# Side-chain changes in a minibinder against a CBS domain-containing protein

The target, a CBS domain-containing protein from Actinomycetota, presents a largely helical site where nonpolar side chains lie among arginines and acidic residues. A binder must cover the greasy patches without stranding the neighbouring charges away from water or a partner. All structures and binding effects described here are computational predictions, not measurements.

Target sequence: MARVVADATVADAASAMTAIDVGAVVVGDDERPAALISERDVVRVVASGKDPATVWATDVASTKLVWCDAEATIDQVAARMMDRYVRHILVERDGALVGIVSARDLLGVYSAYGADPETDSA

Starting 63-residue binder: SERFRELFALAAKNIEELRELAERIARGGTATEEDRREARRIVEEDDEDYPIEVIEELRRRRQ

Co-folded model of the target and the binder:
Amino acid sequence: MARVVADATVADAASAMTAIDVGAVVVGDDERPAALISERDVVRVVASGKDPATVWATDVASTKLVWCDAEATIDQVAARMMDRYVRHILVERDGALVGIVSARDLLGVYSAYGADPETDSA
Amino acid sequence: SERFRELFALAAKNIEELRELAERIARGGTATEEDRREARRIVEEDDEDYPIEVIEELRRRRQ
């Protein structure tokens, strides 16, 4: 499961994201996480002029966590993202985190369904 | 169709530029002046609705 330790820096989070090829990681080692940091958060830190190596992930991570059941359909997940204004949804099974779905993941899934080429659009 | 292709390209661009910048930070641990300039551009021009607008349209097509 993609996560960083509670005292990780934003740079540590970026490294974790890159190492696992994901756009977000949870912060801390709790079985039910309370915070999530994303690539967008990394970019915001850089834009602010701060050094990512000196900013704690916990200081910028989102605590507005939106969950869905592991049995939720792709359409249900997408609707929840739109309704809740989030780009990541944590997936739970029996109260435990089993995955994270991103807007990027959904875009890939819908595009692979044969709607349009995802990389060659004009 | 032209509008959809343009929207798709904007969403894909947004997703990729976030990833590329995060990857540069991952490799270096700190931001260069160029990284800061790009980050500011992304934040100022960011439209968090592009990916969601594309997903909404793709969802309709799947129905």

Each mutant is built on and compared with the reference, the best design so far. Target residues are always identified as such, and all others belong to the binder.

## p.Glu23Arg

Glu23, in helix 1, only grazes target Thr18. Reversing its charge is predicted to be deleterious. Arg23 forms a salt bridge with target Asp21, but Ile25 and Ala26 lose their packing against target Ala14 and Thr18, respectively. The new ion pair may not repay the disturbed fit nearby.

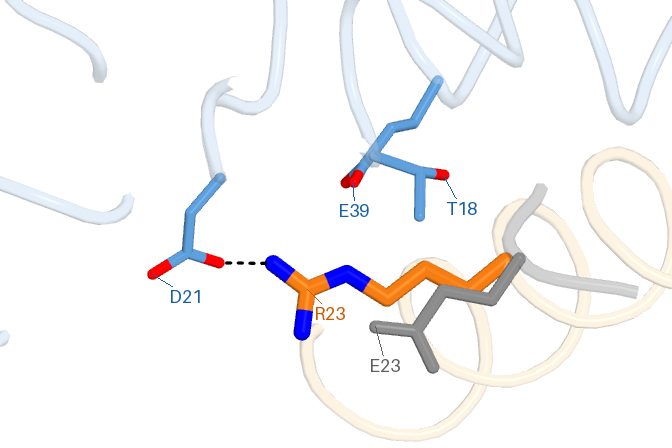
p.Glu23Arg, with the old side chain gray, the new one orange, and target Thr18, Asp21 and Glu39 blue. These views use one predicted model apiece and draw its polar contacts as dashes; only those that persist from model to model count as bonds in the text.

## p.Pro51Arg

Pro51, early in helix 3, lightly touches target Ala103. The arginine mutant underperforms in silico. Although Asp47 gains salt bridges with target Arg40 and Arg44, Arg51 sits close to target Arg87, and helix 1 loses some packing. Repulsion between the arginines is a plausible cause, as is the loss of proline's rigidity.

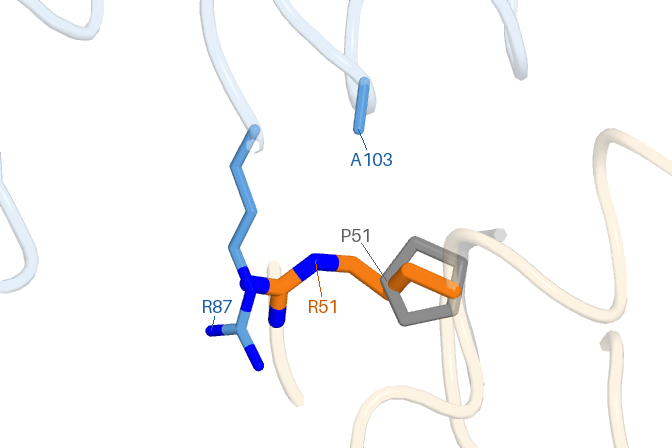
p.Pro51Arg beside target Arg87 and Ala103.

## p.Arg61Leu

Near the end of helix 3, Arg61 makes marginal contact with target Asp116. Leucine here is predicted to be deleterious. It merely brushes target Ser121, and the cost may come from removing a positive charge near the target's acidic tail.

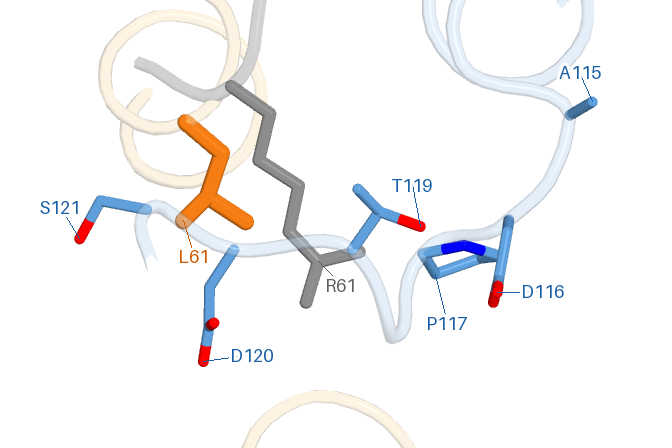
p.Arg61Leu near the target's tail, including Asp116, Asp120 and Ser121.

## p.Ile55Glu

Ile55, in helix 3, nestles among target Ala103, Leu106, Leu107 and Tyr110. The glutamate mutant underperforms in silico. Glu55 finds no lasting partner, and the binder shifts, bringing Phe4 and Phe8 onto target Ala78. This nonpolar patch probably cannot compensate for stripping water from a carboxylate.

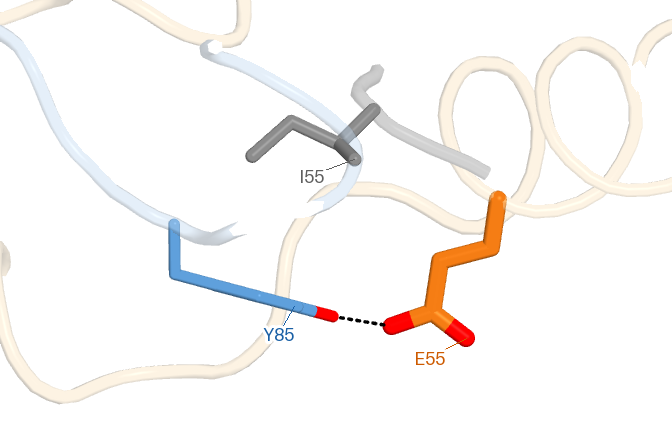
p.Ile55Glu with target Tyr85, the old binder superimposed on the new pose.

## p.Leu21Met

Leu21, in helix 1, rests against target Val43. Methionine is predicted to be beneficial, and this mutant becomes the reference. Met21 keeps the same partner, while Ala26 loses a backbone hydrogen bond to target Ser15. A flexible, unbranched side chain may fit more easily, but the contacts do not explain the gain.

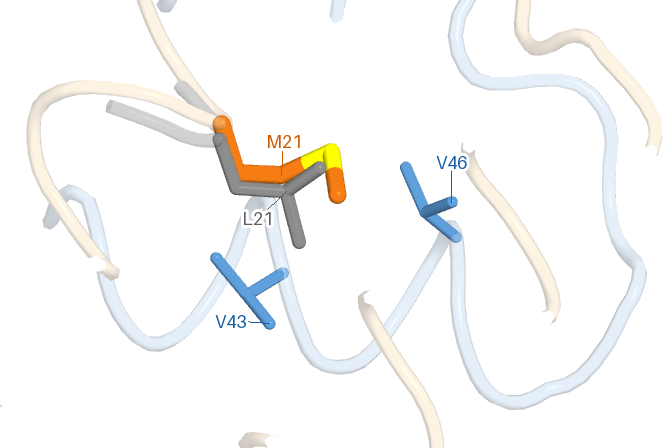
p.Leu21Met beside target Val43 and Val46.

## p.Ile15Phe and p.Ala26Met

Both mutations enlarge helix 1 residues: Ile15 lies against target Arg104, and Ala26 against target Ala14, Ser15 and Thr18. Together they are predicted to be strongly deleterious. The binder can no longer be placed reliably on the target. Crowding is a likely cause, although this mutant cannot show which mutation is responsible.

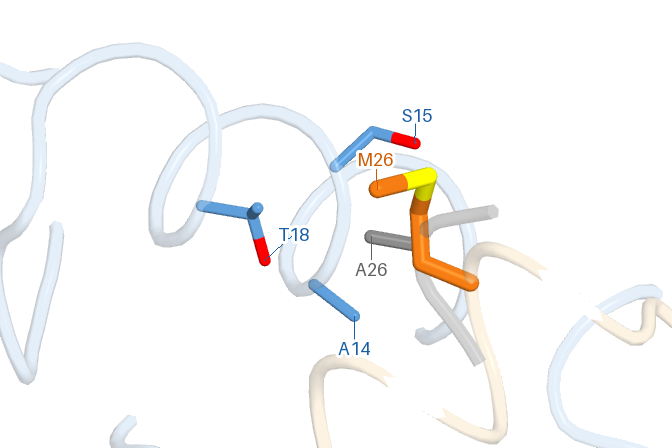
p.Ala26Met with target Ala14, Ser15 and Thr18.

## p.Asp49Tyr

Asp49 begins helix 3 and forms a salt bridge with target Arg87. Tyrosine is predicted to be neutral and is not retained. Tyr49 scarcely reaches that arginine, but Asp46 now pairs with it, and Tyr50 meets target Tyr85. These gains may offset losses elsewhere, including the salt bridge from Arg19 to target Asp21.

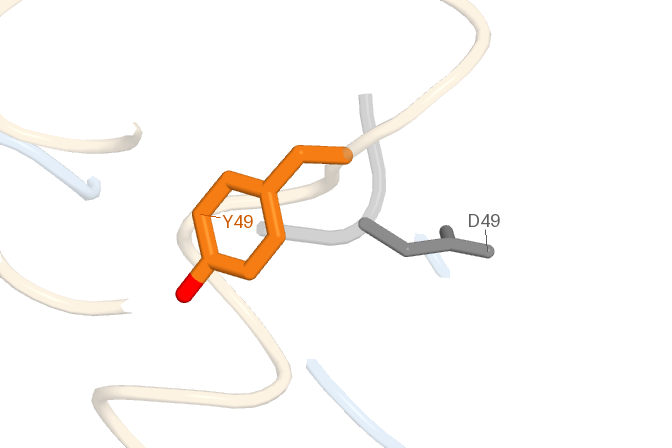
p.Asp49Tyr, with the old binder superimposed on the new pose and no target residue near enough to draw.

## p.Ala39Glu

Ala39, in helix 2, sits against target Val46 and Ala47. The glutamate mutant underperforms severely in silico. No dependable binding arrangement emerges, probably because a close nonpolar contact suited to a methyl group accommodates neither the length nor the charge of glutamate.

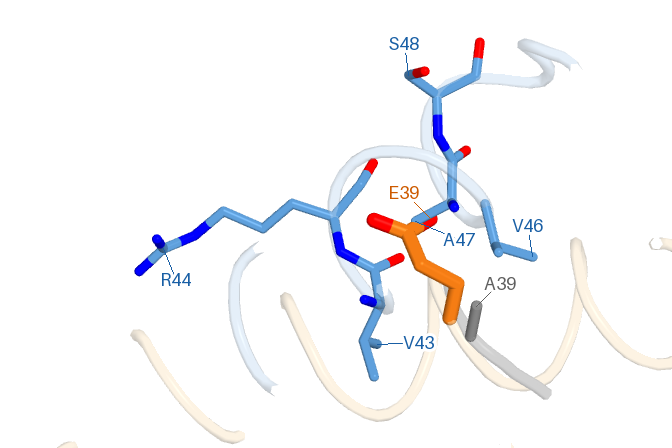
p.Ala39Glu overlaid on the earlier pose, near target Val43, Arg44, Val46, Ala47 and Ser48.

## p.Ala26Glu

This mutation puts an acid where Ala26 meets target Ala14, Ser15 and Thr18. It is predicted to be strongly deleterious. The binder's position becomes uncertain, which could reflect excess bulk, an unpaired buried charge, or both.

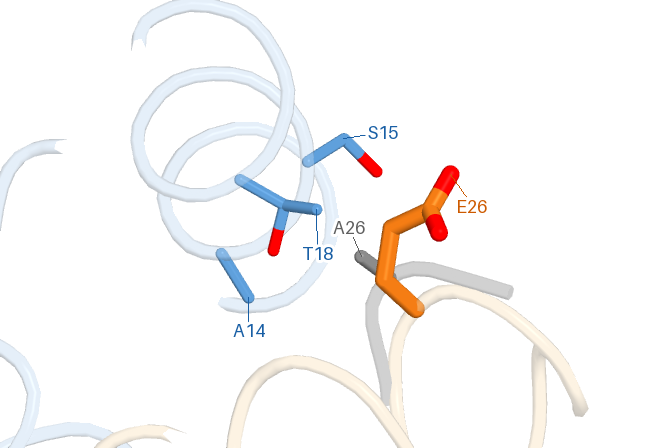
p.Ala26Glu facing target Ala14, Ser15 and Thr18.

## p.Ala26Leu

Leucine offers an uncharged replacement for Ala26 against the same target residues, Ala14, Ser15 and Thr18. This mutant underperforms by a wide margin in silico, with no reliable placement. Since acidic and nonpolar replacements fare alike, size is the likely constraint. Met26 could therefore account for the earlier double mutant's result, although Phe15 remains untested alone.

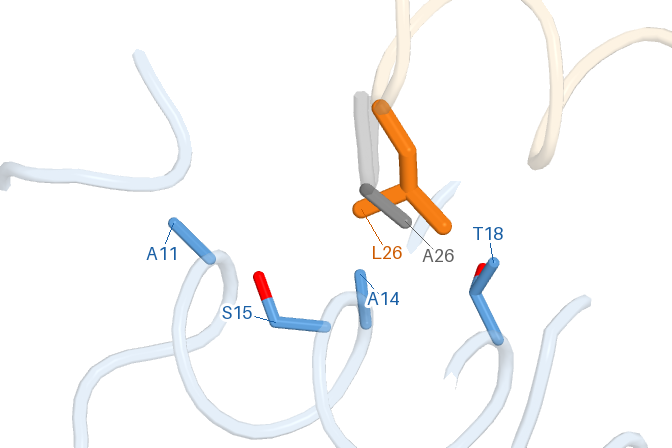
p.Ala26Leu facing target Ala11, Ala14, Ser15 and Thr18.

## p.Arg5Met

Arg5, early in helix 1, just reaches target Asp120. Methionine is predicted to be neutral, so the reference stands. Met5 has no persistent target contact, suggesting that the original glancing interaction contributes little.

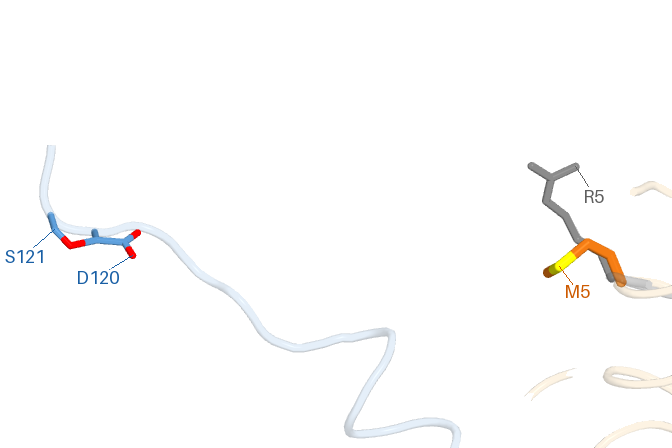
p.Arg5Met near target Asp120 and Ser121.

## p.Arg61Glu

In the current reference, Arg61 has no stable partner on the target. Changing it to glutamate is predicted to be deleterious. Glu61 lies near the like charge of target Asp120. Together with the leucine result, this suggests that a positive charge here helps near the acidic tail, even without a fixed ion pair.

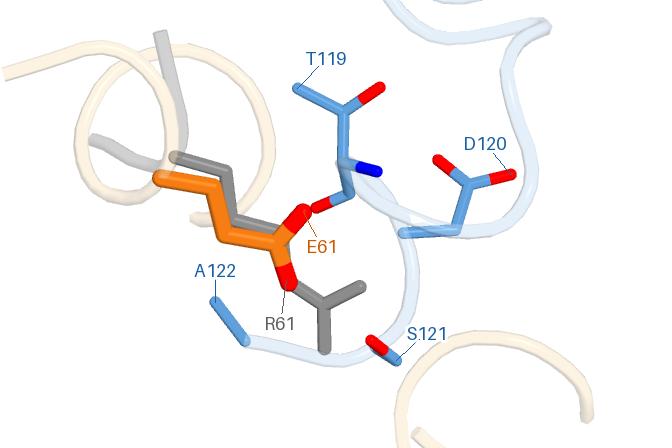
p.Arg61Glu near target Thr119, Asp120, Ser121 and Ala122.

## p.Arg5Lys and p.Arg19Lys

Both helix 1 mutations preserve charge. Arg5 skims target Asp120, while Arg19 pairs with target Asp21 close to the positive target Arg104. The combination is predicted to be neutral and is not carried forward. Lys5 lies against target Pro117 and Glu118, and Lys19 keeps both charged neighbours, so either basic side chain appears to serve.

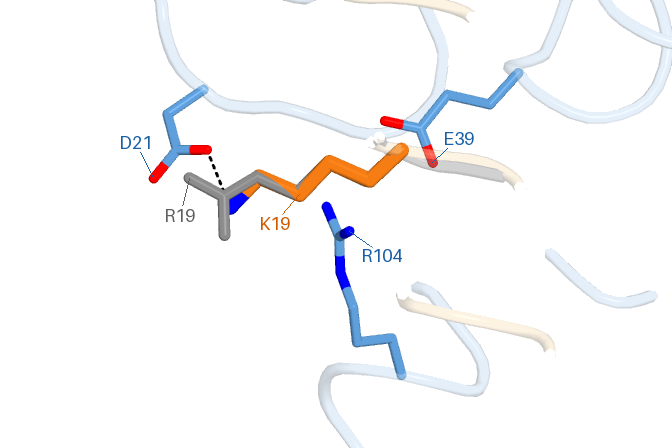
p.Arg19Lys among target Asp21, Glu39 and Arg104.

## p.Ile15Leu

Ile15 leans on target Arg104 from helix 1, and leucine moves its branch point without adding bulk. The mutant outperforms in silico and becomes the reference. Leu15 keeps the packing and adds a backbone hydrogen bond with the same arginine. Arg19 and Asp46 gain salt bridges with target Glu39 and Arg87, respectively, while Glu48 loses one with target Arg44. Leucine's shape and greater helix propensity may seat the helix more favorably.

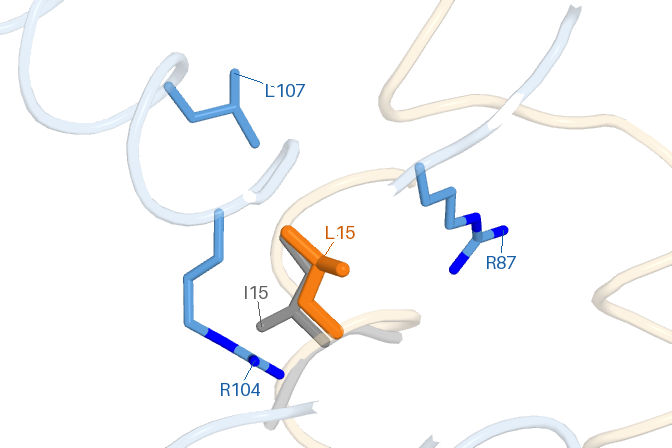
p.Ile15Leu with target Arg87, Arg104 and Leu107.

## p.Ile55Trp

Ile55 now contacts target Ala78 as well as target Ala103, Leu106, Leu107 and Tyr110. Tryptophan is predicted to be strongly deleterious. Its ring lies against target Ala78, Met82 and Tyr110, leaving the rest of the patch, and Asp49 loses its salt bridge with target Arg87. Given the glutamate result, this position seems to require both nonpolar character and moderate size.

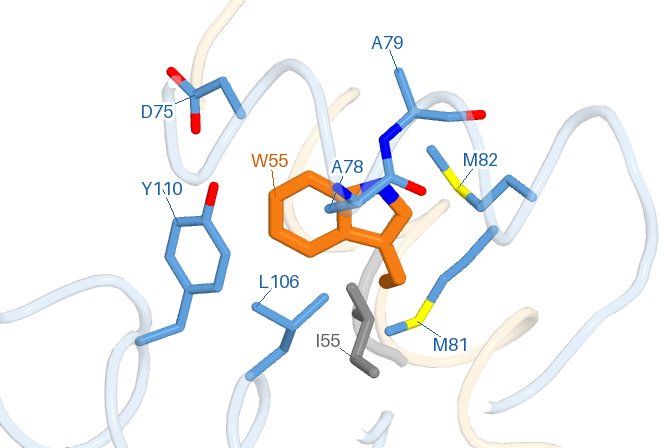
p.Ile55Trp among target residues including Ala78, Met82, Leu106 and Tyr110.

## p.Ala11Leu

The binder's Ala11, in helix 1, has only slight contact with target Leu107. The leucine mutant underperforms in silico. Leu11 does pack against that residue, but Ile55 loses contact with target Leu107 and Tyr110. The longer side chain may displace helix 3 from a more valuable interaction.

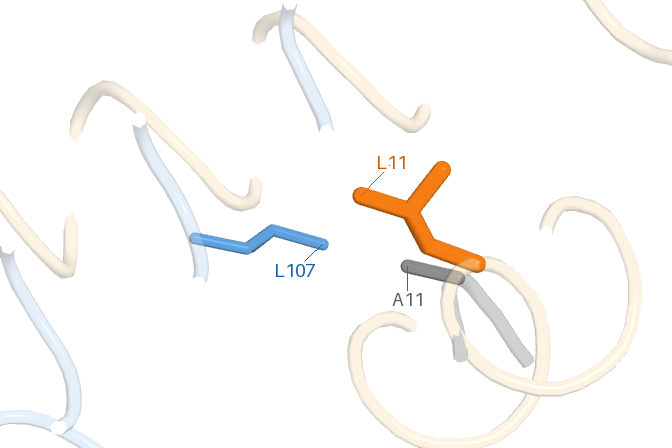
p.Ala11Leu beside target Leu107.

## p.Asp35Gln

Asp35, in helix 2, grazes target Val46. Glutamine is predicted to be deleterious. The local contact stays marginal, while Ile25 trades target Ala11 and Ala14 for target Val43, and Glu48 regains its salt bridge with target Arg44. The effect may be indirect, as the contact at position 35 does not explain it.

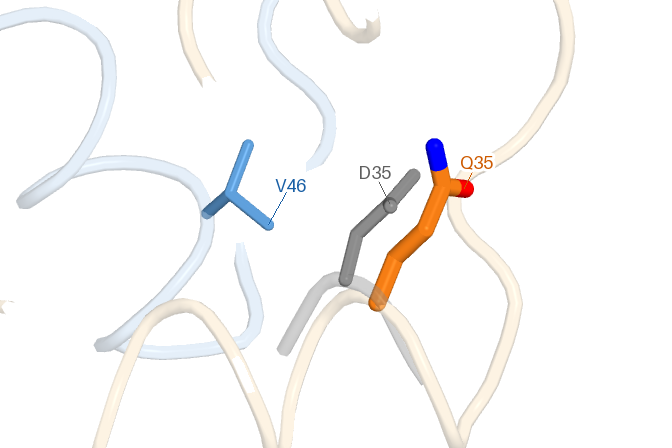
p.Asp35Gln beside target Val46.

## p.Ala11Val and p.Ile52Phe

Ala11 brushes target Leu107, while Ile52, in helix 3, lies against target Met82, Tyr85 and Val86. The double mutant outperforms in silico, and both mutations are kept. Val11 remains at the edge of contact, whereas Phe52 keeps the isoleucine's partners and adds target Met81 and Arg87. Asp47 gains a backbone hydrogen bond with that arginine, although Asn14 and Asp49 lose their links to it. Broader coverage by the aromatic ring is a plausible explanation, but neither mutation is tested alone.

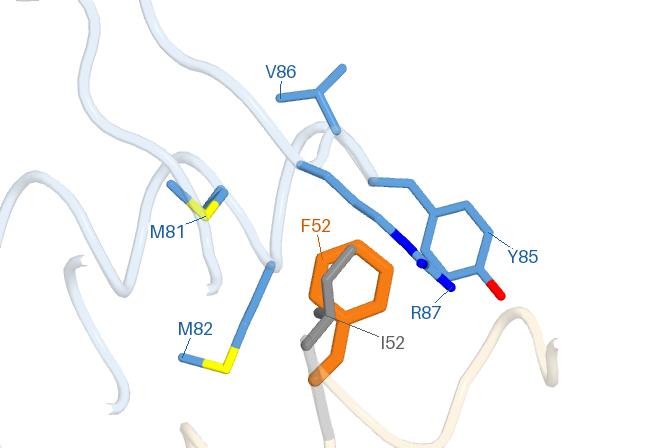
p.Ile52Phe among target Met81, Met82, Tyr85, Val86 and Arg87.

## The design with p.Ala11Val, p.Ile15Leu, p.Leu21Met and p.Ile52Phe

The best design overall carries these four mutations. It far outperforms the starting binder in silico, and its interface is predicted with confidence.

Final sequence: SERFRELFALVAKNLEELREMAERIARGGTATEEDRREARRIVEEDDEDYPFEVIEELRRRRQ

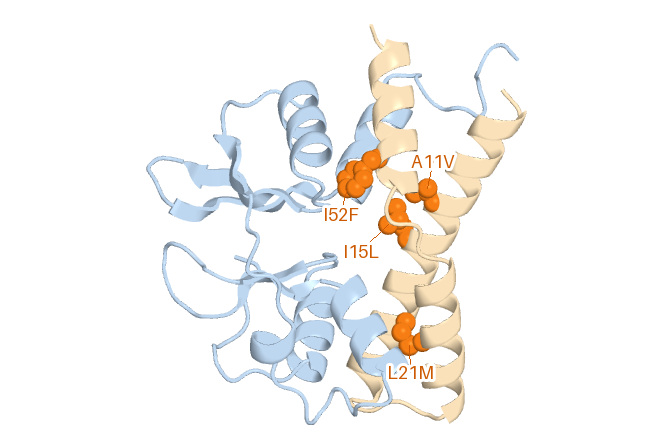
The final complex, with the target pale blue, the binder pale orange and the side chains that differ from the start as orange spheres.

## What this target wants from a binder

The predictions favor closely fitted nonpolar side chains on all three helices. Leu18, Met21, Ile25, Ala39, Ile42 and Val43 of the binder cover the target helix bearing Val43, Val46 and Ala47. Alanine is favored at positions 26 and 39, where space appears tight, leucine at 15 and methionine at 21. In helix 3, position 55 suits a medium-sized aliphatic residue facing target Ala103, Leu106 and Leu107. Phenylalanine at 52 is favored, at least in combination with valine at 11.

Around this core, the modelled interface pairs opposite charges. Asp46 and Glu48 meet target Arg40, with Asp46 also reaching target Arg87. Arg19 engages target Asp21 and Glu39, Arg61 target Asp120, and Arg62 target Asp75. Arginine is preferred at 61, whereas positions 5 and 49 tolerate the replacements tried.

The predictions disfavor bulk at 26, glutamate at 39, glutamate or tryptophan at 55, arginine at 51 and, for unclear reasons, glutamine at 35. They also caution against gaining a contact at the expense of existing packing, as Arg23 and Leu11 appear to do.